Antibody design on an acidic, loop-rich patch of a molybdopterin synthase sulfur carrier subunit

The chemical problem at this site is a mixed surface. One exposed aromatic side chain sits among several acidic residues, with a stretch of small residues beside it. A binder has to cover the aromatic ring, give the acids positive charge or hydrogen bonds, and still fit closely against the backbone of the loops. The target is the molybdopterin synthase sulfur carrier subunit from an Actinomycetes bacterium, and the binder is an antibody Fv. Everything said here about structure and binding is computed, not measured, so whether any of these designs really binds is unknown.

Target sequence: MPTIRIPPILRPEAGNNRQVETGGSTVREALNELVTTYPGLANRIFAGDELPQFLNVFIDGQDVRLFDGLDTAVSPGTTVILLPAVAGGAR

Starting design, heavy and light chains: VH: EVQLVESGGGLVQPGGSLRLSCAASGFLFNYHSIHWVRQAPGKGLEWVAKINAYGGTTYYADSVKGRFTISADTSKNTAYLQMNSLRAEDTAVYYCSRRGSGDSYLYFAYWGQGTLVTVSS VL: DIQMTQSPSSLSASVGDRVTITCRASQDISDKLAWYQQKPGKAPKLLIYSADSLQSGVPSRFSGSRSGTDFTLTISSLQPEDFATYYCQQAYNTSYYTFGQGTKVEIK

Folding the sequences together gives this model.
């Protein structure tokens, strides 16, 4: 089960959990399961079929946009880190 | 250096089968989708199939759905295209490709040199 | 699926000419459009991504622009090495990519 780490700003909409275990074999599938479980996150996690400008997603310390974006593969041991974009993040 | 090397092309009769290979190096294979794009002689480019190397989620163009199967072996850093029930219109150069990184992550930045498949009686 | 229509199908130009190639998407695709160059016997090469961004190593005489669903590739001063076929591609649907039919640029 991939693990999604929830930033503090989003935790109220994720049952106050610091992290959530999900299924799926891609970042998209894992985040879809998260949003299915916690529907209040939908517009915080997705902008249409893509990530919003204000959210970064990291795997192994690297932005998934360095890989395949939302199509980046995940495994059961993968930790997916959600981080709000900060000032100076060009996007 | 990112490298993609296709192999397995050749001459095959209609209704036959052929398996193409795409050997990859110079990048973290598990984190990138591999795509097949083909080009019939004198014609334009046609996207064929996509696989996310880990987890194996696959997508196909309508023209090949049900006949072609894309797969990957992450221990060999290799993707495959199994082509069954081949038709004359499948005659093409087959390229494997990988998307770019950062700002170009949606677009095909890396290409092999292609392998020719000829389907003829 | 999303259809990409290029024009012209071919053109003849002289070294030094300004060349313009257009591509129209059948629906809104945002800025999710790439341009590729392909020379005979070679794989395609990414030139422009996100409608107007130059890929690394691409000469600055190449530029891209967007107006709604109409996209333009411009070569400001055609060089001998620019004789090739050019393809546009939508990347709005990354589970079913589509290309334009190509524009062949020939020497006059």
């Amino acid at each position: 089960m991939p693990t999604i780490r929830i930033p503090p700003i989003l935790r109220p909409e994720a049952g106050n959990n610091r992290q959530v275990e999900t299924g799926g074999s891609t970042v998209r599938e894992a985040l879809n399961e998260l949003v299915t479980t916690y529907p209040g996150l939908a517009n915080r996690i997705f902008a249409g079929d893509e990530l919003p400008q204000f959210l970064n997603v990291f795997i192994d310390g690297q932005d998934v946009r360095l890989f395949d974006g939302l199509d980046t593969a995940v495994s059961p041991g993968t930790t997916v880190i959600l981080l709000p974009a900060v000032a100076g993040g060009a996007r | 250096e990112v490298q993609l090397v296709e192999s397995g092309g050749g001459l095959v009769q209609p209704g036959g089968s052929l398996r193409l290979s795409c050997a990859a190096s110079g990048f973290l294979f598990n984190y990138h989708s591999i795509h097949w794009v083909r080009q019939a002689p004198g014609k334009g480019l046609e996207w064929v199939a996509k696989i996310n190397a880990y987890g194996g989620t696959t997508y196909y163009a309508d023209s090949v759905k049900g006949r072609f199967t894309i797969s990957a072996d992450t221990s060999k850093n290799t993707a495959y295209l199994q082509m069954n029930s081949l038709r004359a219109e499948d005659t093409a150069v087959y390229y494997c490709s990988r998307r770019g990184s950062g700002d170009s992550y949606l677009y095909f930045a890396y290409w092999g040199q292609g392998t020719l498949v000829t389907v003829s009686s | 699926d999303i259809q990409m229509t290029q024009s012209p199908s071919s053109l003849s130009a002289s070294v030094g000419d300004r060349v313009t190639i257009t591509c129209r998407a059948s629906q809104d695709i945002s800025d999710k459009l790439a341009w590729y160059q392909q020379k005979p016997g070679k794989a395609p090469k990414l030139l422009i991504y996100s409608a107007d961004s130059l890929q690394s190593g691409v000469p600055s005489r190449f530029s891209g622009s967007r107006s709604g669903t109409d996209f333009t590739l411009t070569i400001s001063s055609l060089q001998p090495e620019d004789f090739a076929t050019y393809y546009c591609q939508q990347a709005y649907n990354t589970s079913y990519y589509t290309f334009g039919q190509g524009t062949k640029v020939e020497i006059k």

Residue numbers run sequentially along each chain, so they won't match the usual antibody schemes. On the target, the aromatic is F67, the acids include D49, E50, D60, D68 and D71, and the small stretch is T72 to S75. In the starting model the heavy chain does most of the work. Y31 covers F67, S33 and R99 hold D68, K50 and R99 pair with D71, and S101 and G102 line up along L66 and R65. This design is the first baseline.

The first change is heavy-chain R99K, in CDR-H3. It yields a binder that is predicted to grip the target less firmly than the baseline. R99 hydrogen-bonds to the backbone of D68 and forms salt bridges with D68 and D71. The K99 model is too uncertain to read contacts from. Lysine keeps the positive charge, so the likely loss is arginine's broader, multi-point hydrogen bonding. The baseline stays.

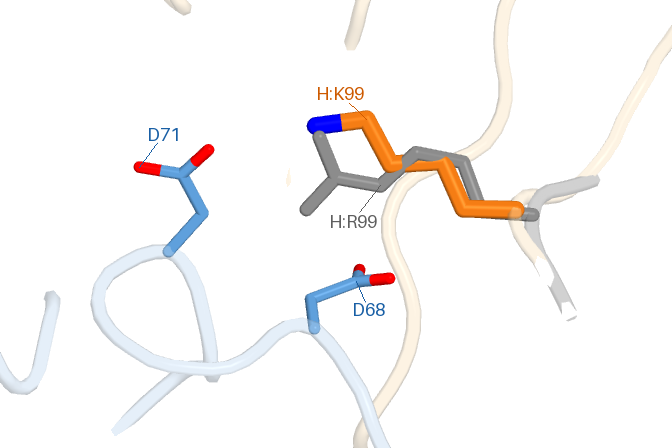
Heavy-chain R99K near target D68 and D71, with the old side chain in gray, the new one in orange and the target's residues in blue. These views use one predicted model apiece and draw its polar contacts as dashes; the text counts only contacts that most of the models share.

Next is heavy-chain Y31G, in CDR-H1. Against the baseline, this variant is predicted to lose on affinity. Y31 hydrogen-bonds to D60 and packs against F67 and T72, while the G31 complex has no reliable modelled placement. Glycine has no side chain, which probably leaves F67 poorly covered. The baseline is unchanged.

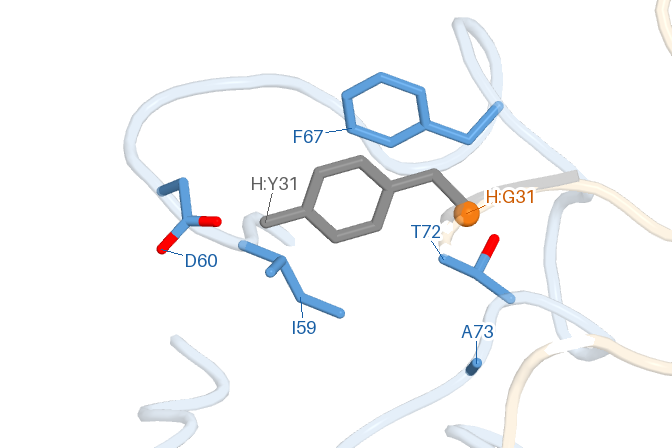
Heavy-chain Y31G laid onto the earlier design's pose, near target I59, D60, F67, T72 and A73.

Heavy-chain L28P/K50G changes CDR-H1 and CDR-H2 together. The predicted binding outlook is likely negative. In the baseline L28 makes only slight contact with F67, while K50 forms a salt bridge with D71. Neither new residue can be placed with confidence. Losing a positive charge opposite an acid is a plausible cause, but proline may also disturb its loop, and the pair can't be separated. The starting design remains the baseline.

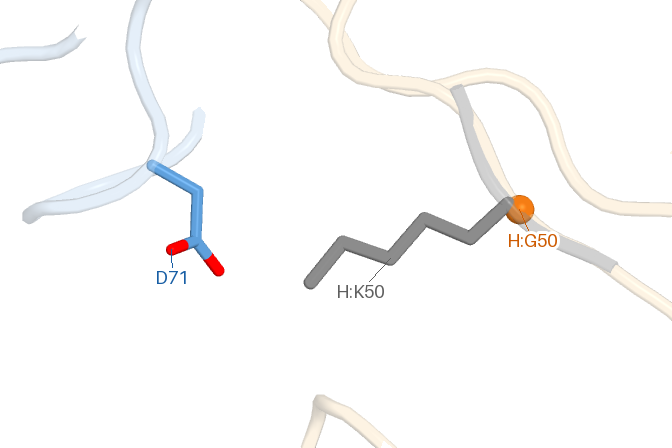
Heavy-chain K50G laid onto the earlier design's pose, near target D71.

Heavy-chain Y105F, in CDR-H3, removes a single hydroxyl. Predicted affinity goes down. Y105 hydrogen-bonds to E50 and packs on R65 and G69, whereas F105 has no dependable modelled contacts. Phenylalanine keeps the ring but can't make the side-chain hydrogen bond, so lost polarity is the likely reason. This change isn't carried forward.

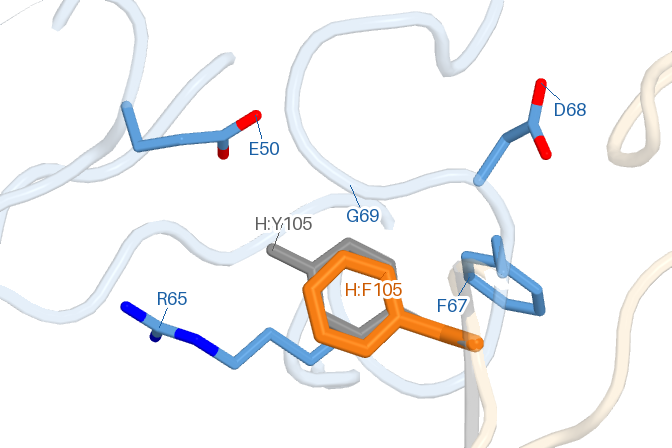
Heavy-chain Y105F laid onto the earlier design's pose, near target E50, R65, F67, D68 and G69.

Heavy-chain Y31H returns to the CDR-H1 tyrosine. Summary line: Y31H and predicted binding to the target, direction downward. The baseline contacts at stake are again the hydrogen bond to D60 and the packing on F67 and T72, and the H31 pose is too unsure to show what replaces them. Histidine is aromatic and polar, but smaller than tyrosine, so it may not cover the same surface. The baseline stays put.

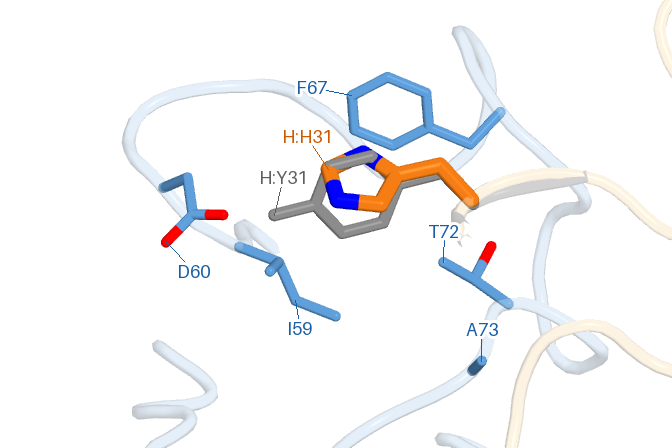
Heavy-chain Y31H laid onto the earlier design's pose, near target I59, D60, F67, T72 and A73.

Heavy-chain Y105N puts a small polar side chain in CDR-H3. The interface after this change is plausibly more stable, and the predicted gain is large. Y105's contacts with E50, R65 and G69 give way to a side-chain hydrogen bond from N105 to the backbone of F67, plus packing on D68. Elsewhere L28 now packs on F67 and Y54 hydrogen-bonds to S75, though K50 loses its salt bridge with D71 and R99 loses the one with D68. A compact amide probably suits this spot by reaching the target backbone without a ring's bulk. Y105N becomes the new baseline.

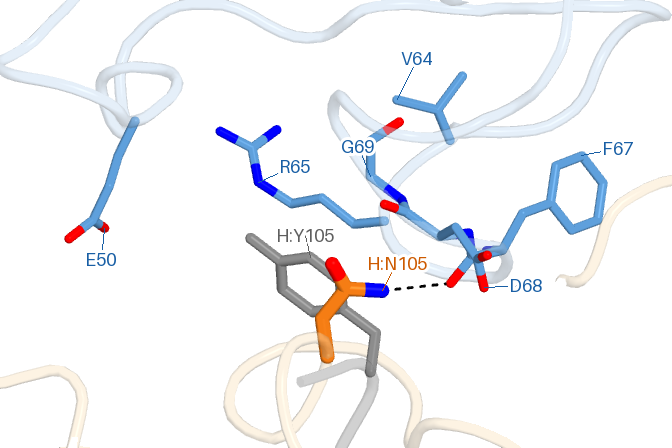
Heavy-chain Y105N near target E50, V64, R65, F67, D68 and G69.

Heavy-chain L28I, in CDR-H1, yields a binder predicted to grip the target about as firmly as the baseline. Both L28 and I28 pack on F67. Y31 gains packing on I59 and T72, while N52 loses packing on A73. The two side chains are similar in size and equally greasy, which fits a near tie. The change isn't kept.

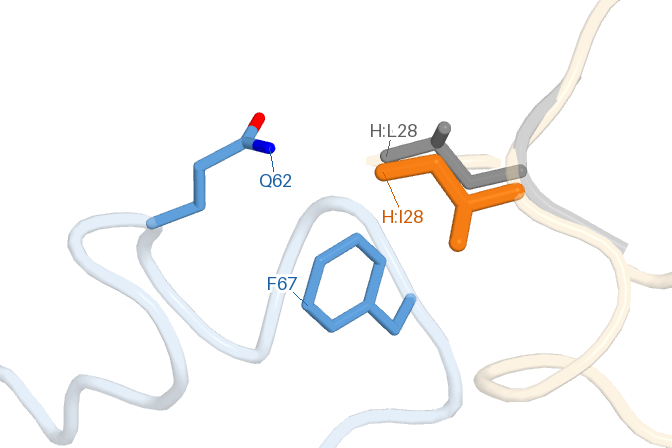
Heavy-chain L28I near target Q62 and F67.

Heavy-chain Y31K/R99N changes CDR-H1 and CDR-H3 at once. Against the baseline, the variant is predicted to lose on affinity by a wide margin. Y31 was hydrogen-bonded to D60 and packed on F67, and R99 was holding D68 and D71. Neither replacement has a trustworthy pose. The pair gives up an aromatic ring at 31 and a positive charge at 99, and either loss could matter, so the blame stays shared. The baseline holds.

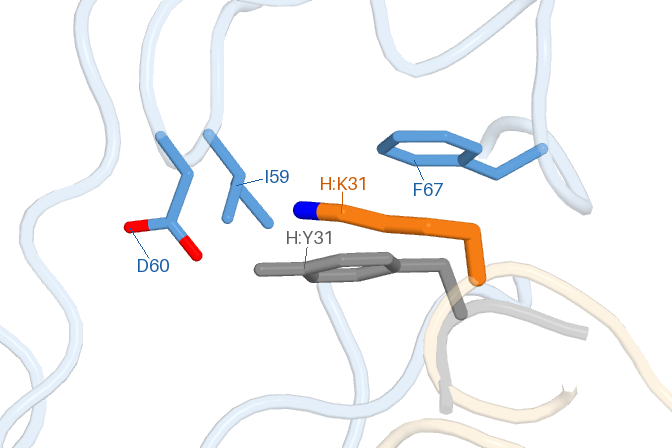
Heavy-chain Y31K laid onto the earlier design's pose, near target I59, D60 and F67.

Heavy-chain N105L tests a greasy side chain at the position now held by asparagine. The predicted binding outlook is likely negative. N105's hydrogen bond to the F67 backbone disappears, and L105 packs on D68 and G69 instead. R99 also loses its packing on D68 and D71, and light-chain T94 loses a hydrogen bond to D71. Leucine is nonpolar and can't replace the side-chain hydrogen bond, which is the simplest explanation. N105 stays in the baseline.

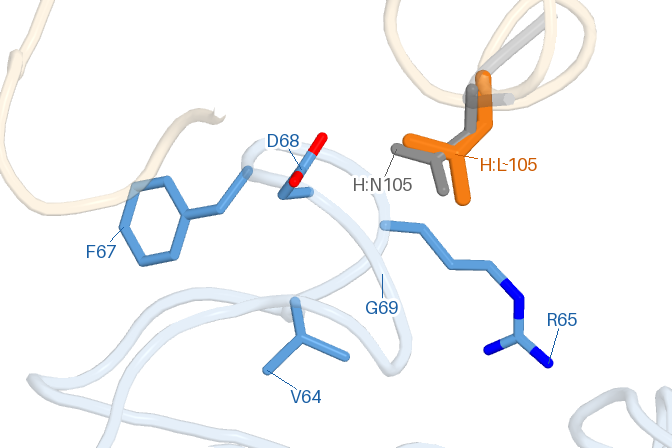
Heavy-chain N105L near target V64, R65, F67, D68 and G69.

Heavy-chain G55N with light-chain Y92R changes CDR-H2 and CDR-L3. Predicted affinity stays about the same. G55 had no steady target contact, while N55 hydrogen-bonds to the backbone of S25 and V74. Y92 only brushed D49, while R92 forms a salt bridge with it. These look like sensible additions, yet the contacts don't explain why they bring no predicted gain. Neither change is carried forward here.

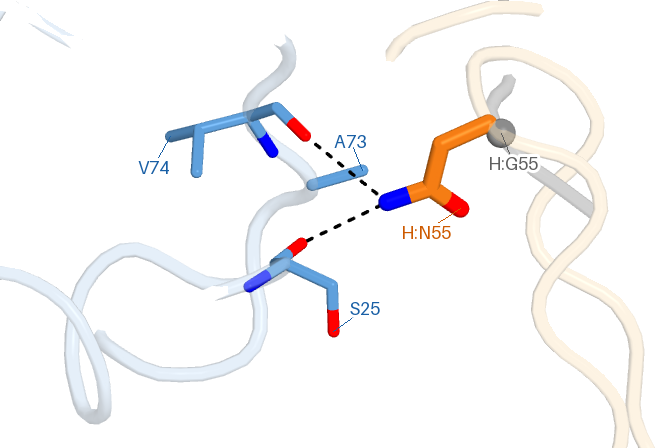
Heavy-chain G55N near target S25, A73 and V74.

Heavy-chain R99N/S101M makes two changes in CDR-H3. Summary line: R99N/S101M and predicted binding to the target, direction strongly downward. R99 held D68 and D71, and S101 hydrogen-bonded to the backbone of L66 while packing on it. The new residues have no confidently modelled contacts. Asparagine lacks the charge to pair with acids and methionine is bulkier and less polar than serine, so both may contribute. The baseline is unchanged.

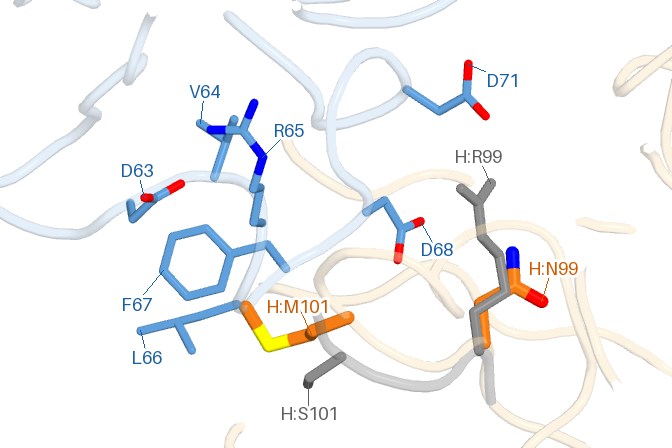
Heavy-chain R99N/S101M laid onto the earlier design's pose, near target D63, V64, R65, L66, F67, D68 and D71.

Heavy-chain Y31M swaps the CDR-H1 tyrosine for a flexible, greasy side chain. The interface is plausibly less stable. M31 still packs on F67 and adds I59, but the hydrogen bond to D60 is gone, and so is the one between Y54 and S75. Methionine is neither aromatic nor able to replace the hydroxyl, which probably matters between a ring and an acid. Y31 stays.

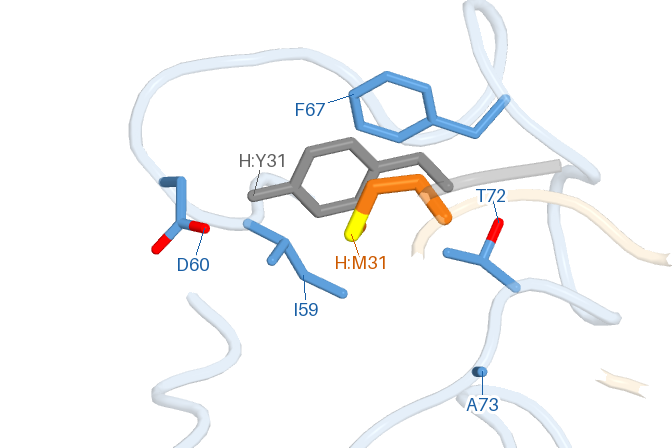
Heavy-chain Y31M near target I59, D60, F67, T72 and A73.

Heavy-chain S33P, in CDR-H1, yields a binder predicted to grip the target far less firmly than the baseline. S33 hydrogen-bonds to D68 through both its backbone and its side chain, and the P33 model gives no reliable replacement. Proline has no hydroxyl and stiffens the backbone, so both bonds are probably at risk. The baseline holds.

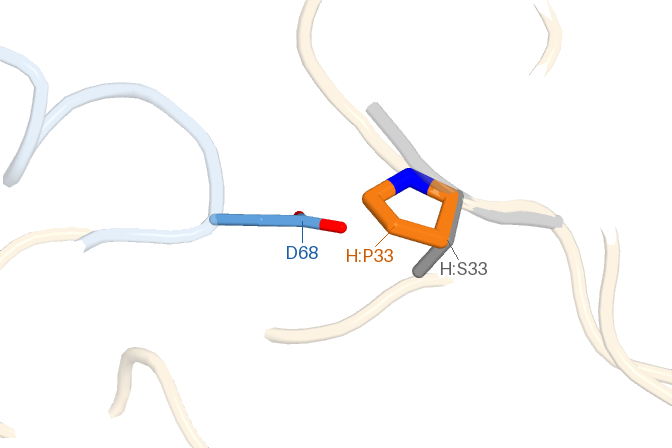
Heavy-chain S33P laid onto the earlier design's pose, near target D68.

Heavy-chain Y54L with light-chain Y92R pairs a CDR-H2 change with the CDR-L3 arginine seen earlier. Against the baseline, this variant is predicted to win on affinity. Y54 hydrogen-bonded to S75 and packed on it, while L54 packs on A73. R92 again forms a salt bridge with D49. A compact greasy side chain plausibly suits the small residues here, and arginine suits an acid, but the two aren't tested apart. Both changes enter the new baseline.

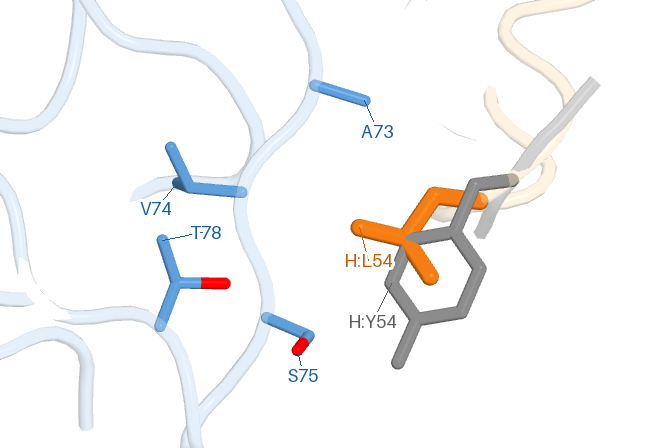
Heavy-chain Y54L near target A73, V74, S75 and T78.

Heavy-chain S104P sits in CDR-H3, next to N105. The predicted binding outlook is likely positive. Neither S104 nor P104 has a steady contact with the target, but R99 regains its salt bridge with D68. Proline may hold the loop in a favorable shape, though the contacts show only this indirect effect. S104P joins the baseline.

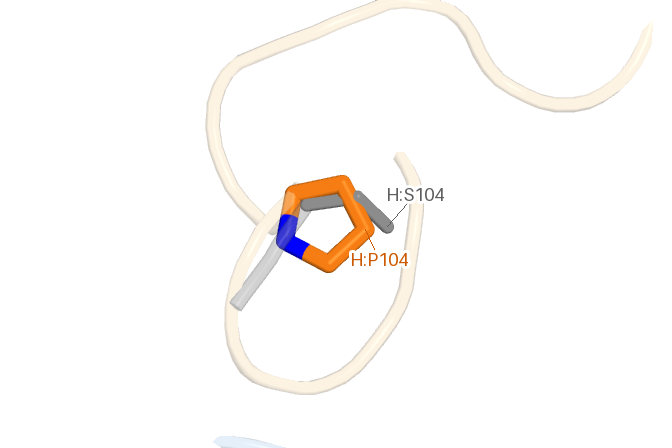
Heavy-chain S104P, with no target residue close enough to be drawn.

That last design is the overall best. It carries heavy-chain Y54L, S104P and Y105N and light-chain Y92R, and it is predicted to be far better than the start, with moderate confidence in the modelled interface.

Final design, heavy and light chains: VH: EVQLVESGGGLVQPGGSLRLSCAASGFLFNYHSIHWVRQAPGKGLEWVAKINALGGTTYYADSVKGRFTISADTSKNTAYLQMNSLRAEDTAVYYCSRRGSGDPNLYFAYWGQGTLVTVSS VL: DIQMTQSPSSLSASVGDRVTITCRASQDISDKLAWYQQKPGKAPKLLIYSADSLQSGVPSRFSGSRSGTDFTLTISSLQPEDFATYYCQQARNTSYYTFGQGTKVEIK

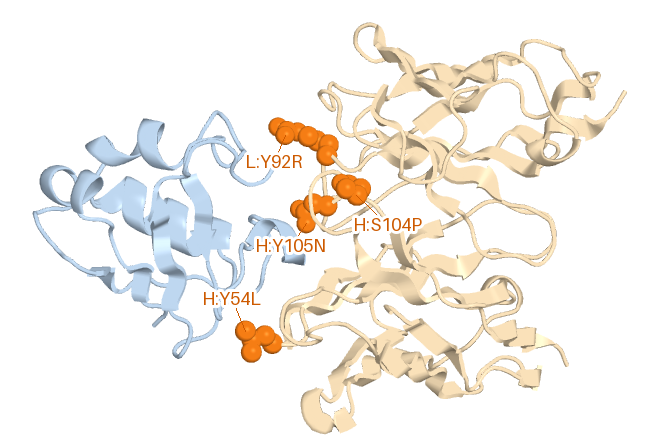
The whole final complex, with the target in pale blue, the binder in pale orange and the side chains that differ from the start as orange spheres.

So what does this target want from a binder? The predictions favor a large aromatic with a hydroxyl at heavy-chain 31, over F67 and beside D60. Glycine, histidine and methionine each fall short there, and lysine fails in company with R99N. Heavy-chain 99 favors arginine, facing D68 and D71. Lysine's charge alone isn't enough, and asparagine appears only in pairs that do badly. Heavy-chain 33 favors serine, with proline strongly disfavored. Heavy-chain 105 wants a small polar side chain that can hydrogen-bond to the target backbone, and asparagine is predicted to beat tyrosine directly and leucine in turn.

Other positions are less settled. Leucine and isoleucine look interchangeable at heavy-chain 28, over F67. K50's salt bridge with D71 seems dispensable, since it vanishes in the much-improved Y105N model. Leucine at heavy-chain 54 and arginine at light-chain 92, opposite D49, look favorable together, but their separate shares are unknown. S101 is best left alone until methionine is tried without R99N. The broad advice is to keep the aromatic over F67 and the arginine between the acids, to be wary of proline where the backbone itself bonds to the target, and not to expect every added contact to improve predicted binding.